Designing a minibinder for a DUF2493 domain-containing protein

How does a small protein grip a surface where oily side chains lie among long, flexible, charged ones? That was the problem posed by a mostly helical site on a DUF2493 domain-containing protein from Planctomycetales. All structures and binding effects described here were computed, and none was measured.

The target sequence was: MKVLVCGSRGWTRKDLIFDQLQLLEGEVIVIHGAARGADTHAGEVAEELNFDVFACPADWKRYGRAAGIIRNRQMLDDYQPELVLAFVRNWGRSPGSRHTVDLALQRGLDVRVFDEAGPLEVEL

The starting minibinder was: MLELKLEKIKEQLDENIFLMIFKDKDGTLYDAVVSKKEDSVPFIYKDKNGEDQYENVPKSNIKLL

Predicted starting complex, target first:
């Protein structure tokens, strides 16, 4: 199973990421964008659970301001995850995560979004 | 809502995906990734306060065609 994790650069609740990743069964591959916060914590949790990890950094040098958007699309296109988990401190102020979630929803993927208070309902 | 015109196609990333630059009426430039297969264009940009914003703009609201 391939799961993409995204979220806020200020996300600190590694335990909430653990709670979601530990529920996944079979061989699990965690994909993340190599940013601070949610991405880094997802990689750490995946290692603790003995899941494989693919880190996908943005190419800021080549693409400048568009690098994050390009990388978010590439993660979905190249890995075709079955599940997207987003961990955001403030949904309205999480443009990278909102972009990734919008793309995933447009593709009909299973998407689950959380803030520090718990699950959020998000729509296109 | 952003009111945008296509300024140039900067790069074709693959068959369906283009990196484009758009311009608003004030002359501000926005980089965006446009897909032939999608009806909207996602924009991530800094507002006047320097804060990152996200707006998924329908192609019907963009003057590129």
């Amino acid at each position: 199973m391939k799961v993409l994790v995204c979220g806020s650069r200020g996300w600190t609740r590694k335990d909430l990421i653990f709670d979601q990743l530990q529920l996944l069964e079979g061989e699990v591959i965690v994909i993340h964008g190599a940013a601070r916060g949610a991405d880094t914590h997802a990689g750490e949790v995946a290692e603790e659970l003995n899941f494989d990890v693919f880190a996908c950094p943005a190419d800021w040098k080549r693409y400048g301001r568009a690098a994050g958007i390009i990388r978010n699309r590439q993660m979905l296109d190249d890995y075709q995850p079955e599940l997207v988990l987003a961990f955001v401190r403030n949904w309205g102020r999480s443009p990278g995560s909102r972009h990734t979630v919008d793309l995933a929803l447009q593709r009909g993927l299973d998407v689950r979004v959380f803030d520090e208070a718990g699950p959020l309902e998000v729509e296109l | 809502m952003l009111e945008l015109k296509l300024e140039k196609i900067k790069e074709q990333l693959d068959e369906n995906i283009f990196l484009m630059i758009f311009k608003d009426k004030d002359g501000t430039l926005y980089d965006a990734v446009v897909s032939k297969k999608e009806d909207s264009v996602p924009f991530i940009y800094k507002d006047k306060n320097g804060e990152d914003q996200y707006e998924n703009v329908p192609k019907s609201n963009i003057k590129l065609l």

The binder, our first incumbent, faced the site with its strands. Every residue discussed with a number below 60 belonged to the binder, and every one above 60 to the target.

We begin with p.Glu11Arg/p.Leu13Lys/p.Leu29Lys/p.Glu51Gln, which ranked far lower. In the incumbent, Glu11 and Glu51 formed salt bridges with target Arg62 and Arg93, respectively, while Leu13 rested against Tyr63 and Ile70. The mutant could not be placed reliably, plausibly because it brought positive charge toward an arginine-rich surface.

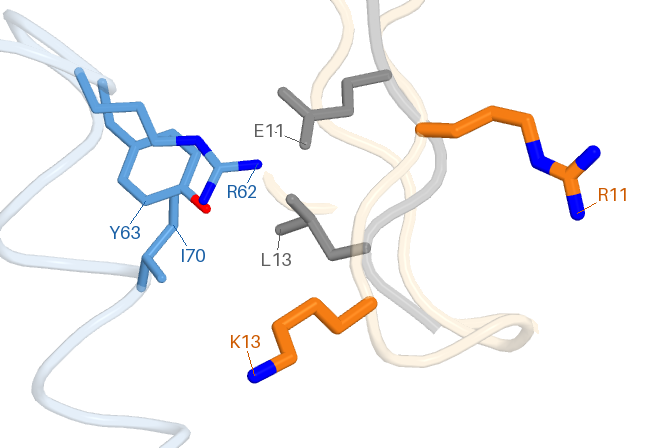
The changes p.Leu13Lys/p.Glu11Arg are overlaid on the earlier pose, with old side chains gray, new ones orange, and target Arg62, Tyr63 and Ile70 blue. The close-ups each come from a single predicted structure, whose polar contacts are dashed; the text counts only contacts that most of the models share.

With p.Glu11Asp/p.Leu13Arg/p.Leu19Tyr/p.Glu51Asn, the modelled interaction got weaker. Asp11 still paired with target Arg62, and Arg13 turned toward Asp77, leaving Tyr63 and Ile70 to the binder's new Tyr19. However, the Arg93 bridge disappeared, along with some packing by Val33 and Ile44, and these losses may have outweighed the gains.

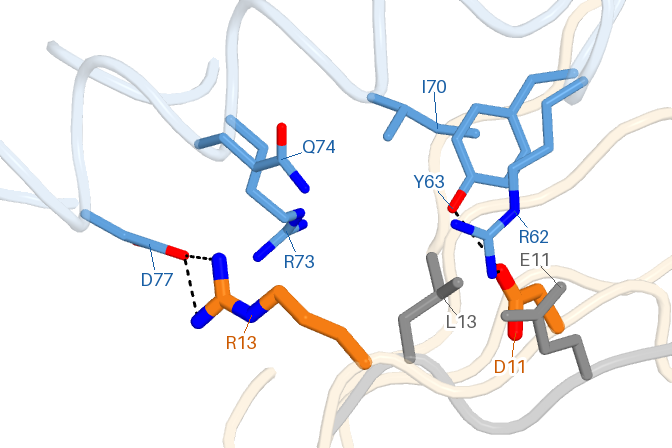
The changes p.Leu13Arg/p.Glu11Asp appear with target Arg62, Tyr63, Ile70, Gln74 and Asp77.

The mutant p.Leu19Val/p.Asp31Glu/p.Ser35Asp/p.Gln53Leu was predicted to be severely damaging. Asp31, on the third strand, had paired with target Arg65, whereas the other replaced residues only grazed the site. No trustworthy arrangement emerged, so the cause remained unclear.

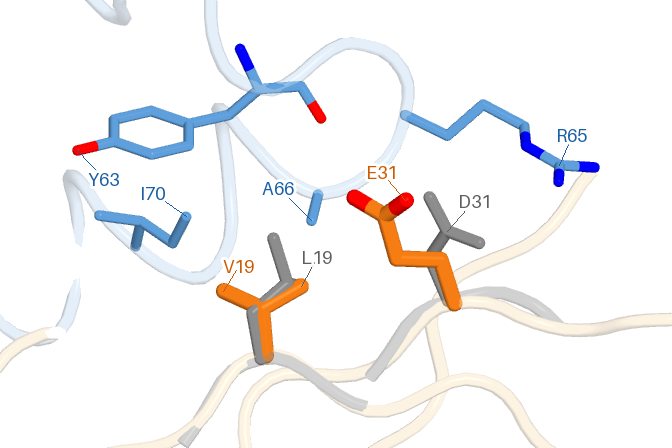
Overlaid on the earlier pose, p.Asp31Glu/p.Leu19Val is shown beside target Tyr63, Arg65, Ala66 and Ile70.

Next came p.Ile17Leu/p.Asp31Asn/p.Glu38Tyr/p.Glu51Asp, which ranked much lower. Ile17 had leaned on target Arg73, and the acids at 31, 38 and 51 had bridged to Arg65, Arg73 and Arg93. The new complex was too uncertain to interpret, but neutralizing Asp31 and the loop residue Glu38 probably removed useful attraction.

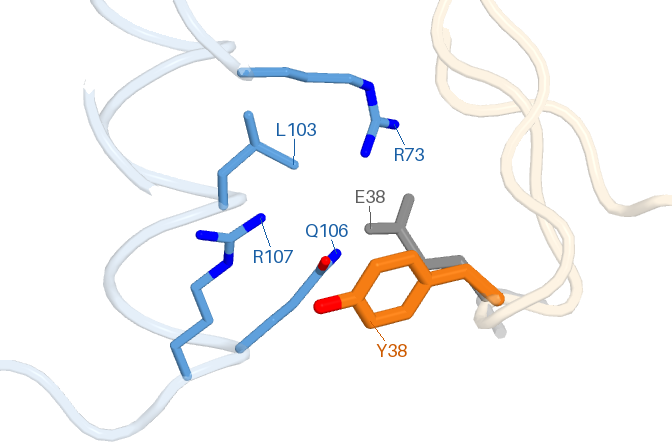
The change p.Glu38Tyr is drawn with target Arg73, Leu103, Gln106 and Arg107.

For p.Val33Leu/p.Ser35Asp/p.Glu51Asp/p.Asn56Thr, the prediction was a weaker interaction. On the third strand, Leu33 kept valine's contact with target Ile70 but exchanged Ile69 for Arg73. Asp35 gained a bridge to Arg73 while Glu38 lost its own, and the shorter Asp51 hardly reached Arg93. The new charge pair seemed merely to replace an old one.

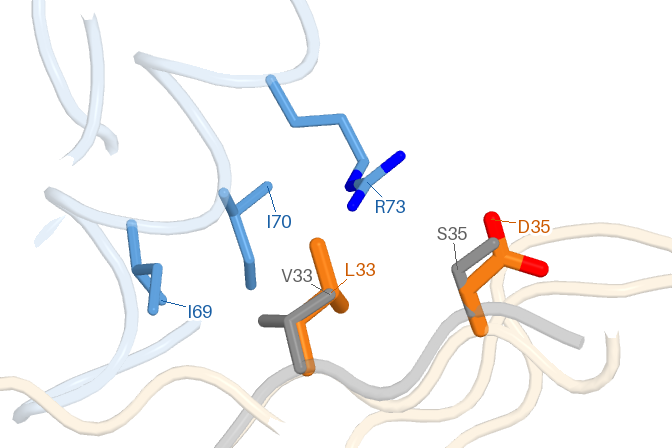
Target Ile69, Ile70 and Arg73 are shown around p.Val33Leu/p.Ser35Asp.

The combination p.Leu13Phe/p.Leu29Gln/p.Pro42Leu/p.Gln53Ile ranked far below the incumbent. Leu13 had covered target Tyr63 and Ile70, and Pro42, on the fourth strand, had met His99. Bulkier replacements may have disturbed that fit, although there was no dependable structure to check.

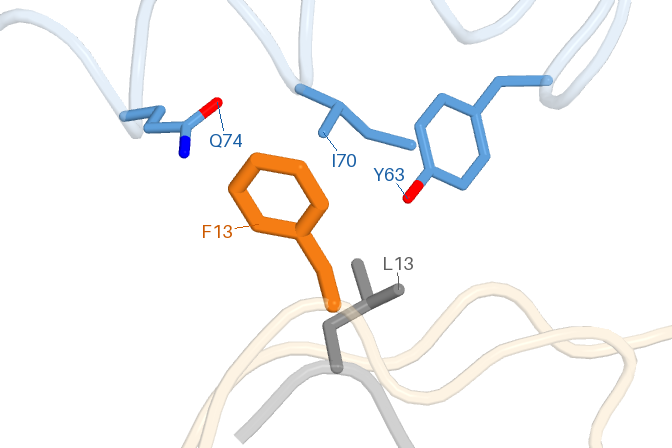
The change p.Leu13Phe appears beside target Tyr63, Ile70 and Gln74.

The mutant p.Leu13Val/p.Leu19Phe/p.Asp31Glu/p.Asn56Ile ranked lower. Val13 and Glu31 retained their predecessors' partners, Phe19 lay against target Tyr63 and Ala66, and Ile56 reached His99. Yet the binder shifted, and its Tyr54 lost contact with Arg98 and His99, which may have cost more than the new packing supplied.

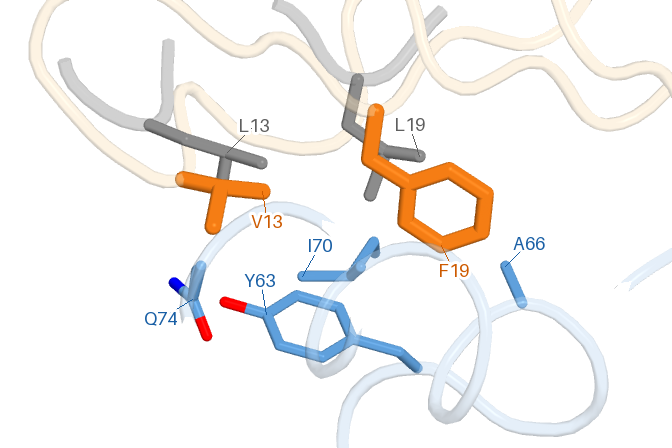
The changes p.Leu13Val/p.Leu19Phe are drawn with target Tyr63, Ala66, Ile70 and Gln74.

With p.Leu19Phe/p.Lys46Glu, the modelled interaction got much stronger, and this mutant became the incumbent. On the second strand, Leu19 had only brushed target Tyr63 and Ala66. The broader phenylalanine ring covered both and reached Ile70, while binder Glu11 gained a hydrogen bond to Tyr63. Position 46, formerly without a lasting partner, now put an acid at the fringe of Arg65. Fuller packing and better charge matching could both have contributed. Since the previous mutant also carried Phe19, any benefit from the ring apparently depended on its company.

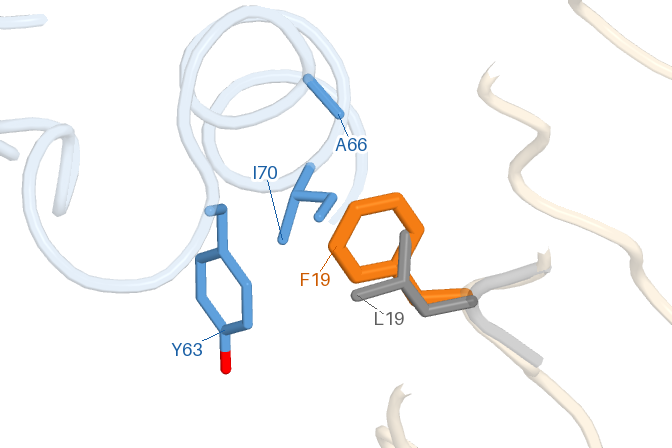
The change p.Leu19Phe is shown against target Tyr63, Ala66 and Ile70.

On that background, p.Glu11Gly/p.Ile17Val was predicted to be damaging. Val17 still touched target Arg73, but glycine, lacking a side chain, gave up Glu11's hold on Arg62 and Tyr63. Target Arg65 also gained a bridge to Glu46 while losing its bonds to Asp31 and the Leu29 backbone. The missing glutamate was a likely contributor.

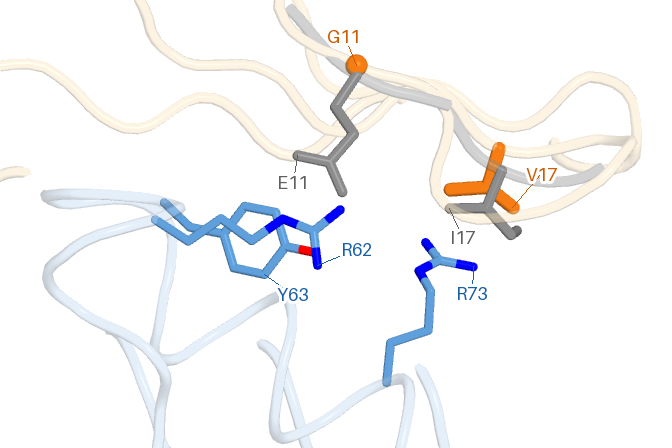
Target Arg62, Tyr63 and Arg73 accompany p.Glu11Gly/p.Ile17Val.

Then came p.Glu11Arg/p.Leu13Tyr/p.Glu38Ala/p.Tyr45Leu, which ranked far lower. It removed the acids paired with target Arg62 and Arg73 and enlarged the side chain facing Tyr63 and Ile70. Its placement was unresolved, so poorer charge matching was only a reasonable guess.

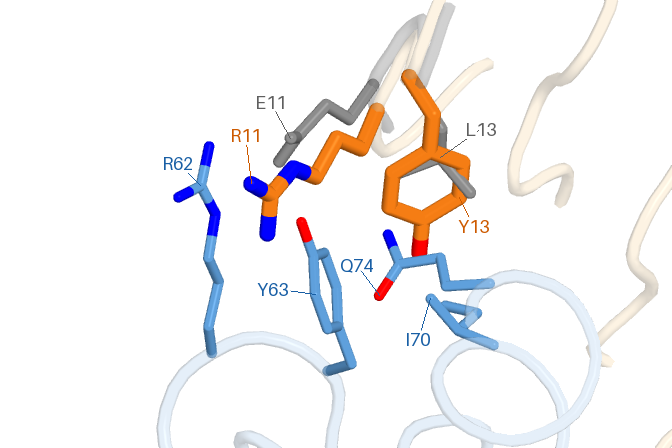
The changes p.Glu11Arg/p.Leu13Tyr are overlaid on the earlier pose near target Arg62, Tyr63, Ile70 and Gln74.

The set p.Phe19Asn/p.Leu29Met/p.Tyr45Asn/p.Tyr54Trp was predicted to be highly damaging. Phe19 had covered the target's nonpolar patch, while Tyr54, on the fifth strand, had lain along Pro95, Arg98 and His99 and hydrogen-bonded to Asp102. No convincing complex resulted. A small polar asparagine probably suited the patch poorly, and tryptophan lacked tyrosine's hydroxyl.

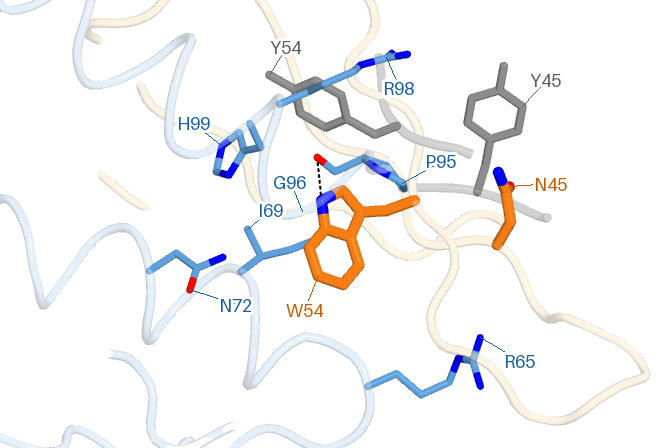
The changes p.Tyr54Trp/p.Tyr45Asn appear with target Arg65, Ile69, Pro95, Arg98 and His99.

Under p.Glu11Tyr/p.Leu13Phe/p.Leu29Tyr/p.Tyr30Gln, the modelled interaction got much weaker. Tyr11 touched target Tyr63 but lost glutamate's polar bonds, and position 29 lost its backbone bond to Arg65. Phe13 kept leucine's contacts with Tyr63 and Ile70, while Phe19 came away from both, suggesting that the rings competed for one surface.

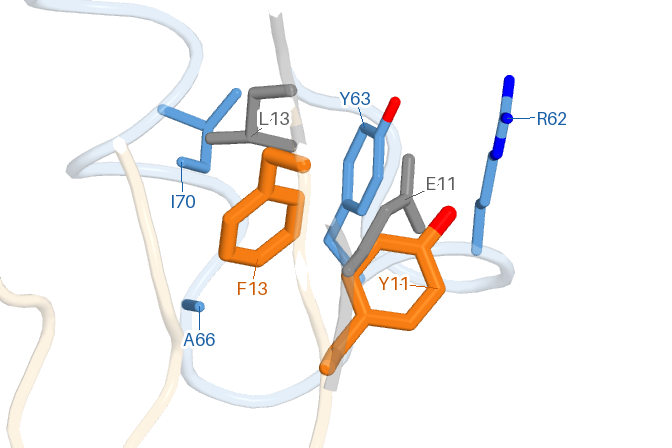
The changes p.Leu13Phe/p.Glu11Tyr are drawn beside target Arg62, Tyr63, Ala66 and Ile70.

The mutant p.Ile17Thr/p.Asp31Thr/p.Glu46Arg/p.Asp52Ser ranked much lower. In the incumbent, Asp31 and Asp52 both bridged to target Arg65, with Glu46 nearby. The mutant sat differently, with Thr17 off the target, Thr31 against Arg73 and His99, and Arg46 and Ser52 against Asp77. Stripping the acids from around Arg65 may have released an anchor.

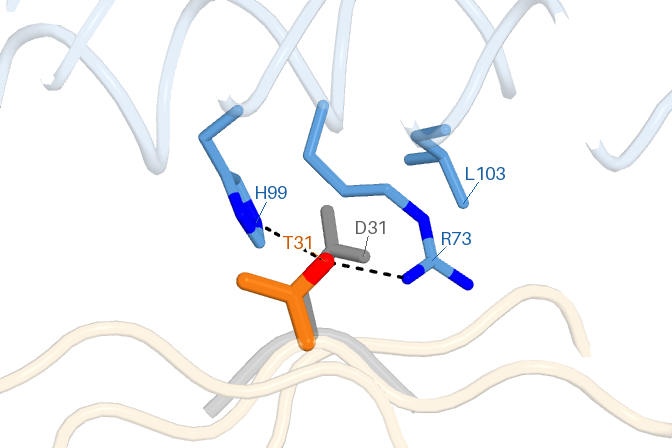
The change p.Asp31Thr is shown with target Arg73, His99 and Leu103, the old binder overlaid on the new pose.

The combination p.Lys10Arg/p.Ile17Thr/p.Asp52Ile/p.Pro58Lys was predicted to be advantageous, and all its changes passed into the incumbent. Where Lys10 had no regular partner, Arg10 hydrogen-bonded to the backbone of target Arg62. Thr17 maintained the contact with Arg73, Lys58 stayed free, and Ile52 surrendered a bridge to Arg65. The new hydrogen bond may have helped, though it was never tested alone.

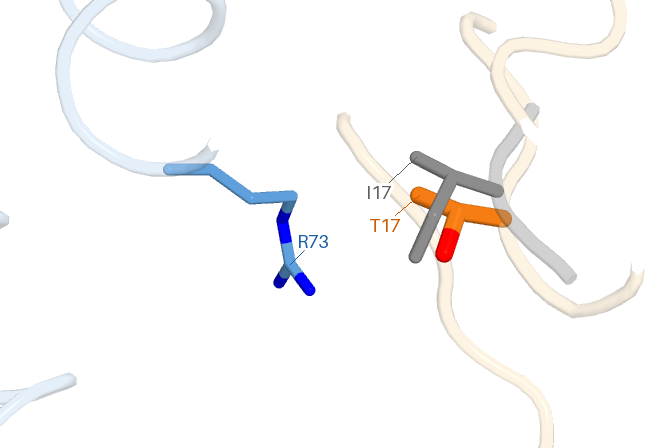
The change p.Ile17Thr appears next to target Arg73.

Against this incumbent, p.Glu11Arg/p.Leu29Tyr/p.Ser40Gly/p.Ile44Val ranked far lower. Tyr29 and Val44 preserved the existing contacts, but Arg11 put a positive charge beside target Arg62, where a salt bridge had been. Binder Arg10 lost its hydrogen bond, and Tyr54 traded Arg98 and His99 for Ile69. Repulsion was a plausible explanation, consistent with every mutant carrying Arg11.

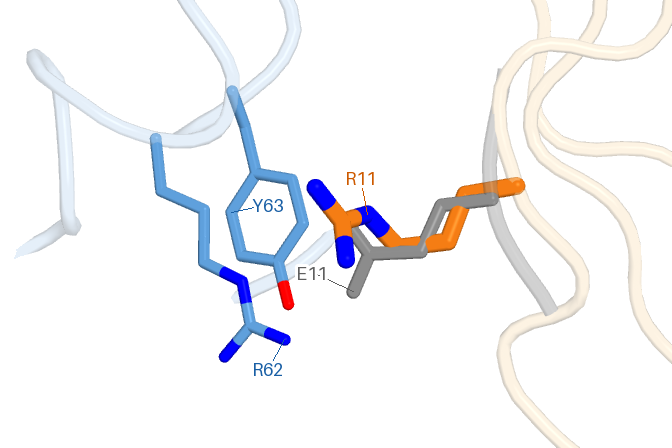
Target Arg62 and Tyr63 are drawn with p.Glu11Arg.

For p.Tyr45Asn/p.Glu46Leu, on the fourth strand, the modelled interaction got far weaker. Both original residues had only skimmed target Arg65. Leu46 now lay against it, Asn45 made no lasting contact, and the Leu29 backbone bond vanished. With packing gained elsewhere, the contacts hardly explained so large a drop. Lost negative charge or a less stable strand might have mattered.

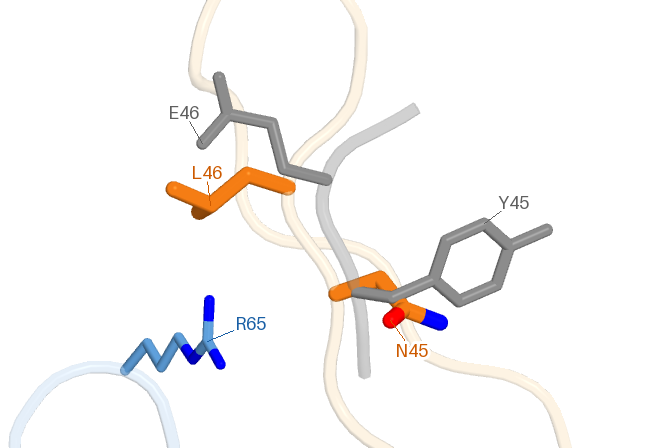
The changes p.Glu46Leu/p.Tyr45Asn are shown near target Arg65.

The mutant p.Lys8Glu/p.Leu29Glu/p.Ser40Thr/p.Val57Ala ranked higher and replaced the incumbent. Thr40 hydrogen-bonded to target Gln106, which serine had scarcely reached. Glu29 kept the backbone bond to Arg65, and positions 8 and 57 remained without steady partners. Either the new bond or a more negative binder could have helped.

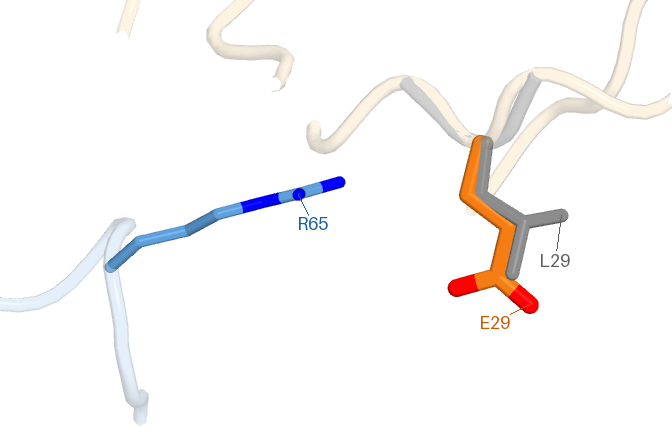
The change p.Leu29Glu appears beside target Arg65.

That mutant was the best design overall and ranked far above the start. It carried p.Lys8Glu/p.Lys10Arg/p.Ile17Thr/p.Leu19Phe/p.Leu29Glu/p.Ser40Thr/p.Lys46Glu/p.Asp52Ile/p.Val57Ala/p.Pro58Lys, and its interface was predicted with confidence, although binder Asp14 sat near the like charge of target Asp77.

Its sequence was: MLELKLEEIREQLDENTFFMIFKDKDGTEYDAVVSKKEDTVPFIYEDKNGEIQYENAKKSNIKLL

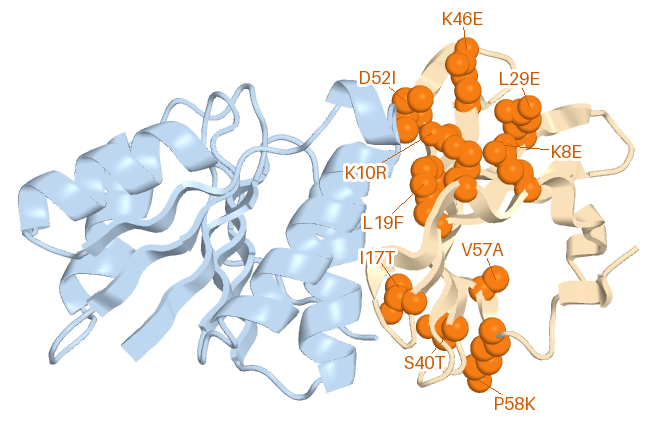
The whole final complex shows the target in pale blue and the binder in pale orange, with side chains that differ from the start as orange spheres.

So what did this target want? The predictions favored a fitted nonpolar center bordered by acids. Binder Leu13 and Phe19, an aliphatic side chain beside an aromatic ring, covered the patch around target Tyr63 and Ile70. Val33 and Ile44 continued that surface over Ile69, Pro42 met His99, and Tyr54 offered a ring to Pro95 and a hydrogen bond to Asp102. Around them, binder Glu11, Asp31 and Glu38 paired with target Arg62, Arg65 and Arg73, with Glu46 near Arg65, while Arg10 and Thr40 added hydrogen bonds.

The predictions disfavored mutants that put a positive charge at binder position 11, stripped the acids facing target Arg65 or Arg73, crowded more rings beside Phe19, or replaced Leu13 or Tyr45. Because the changes always came in groups, those preferences were inferences about individual positions, best supported where several mutants agreed.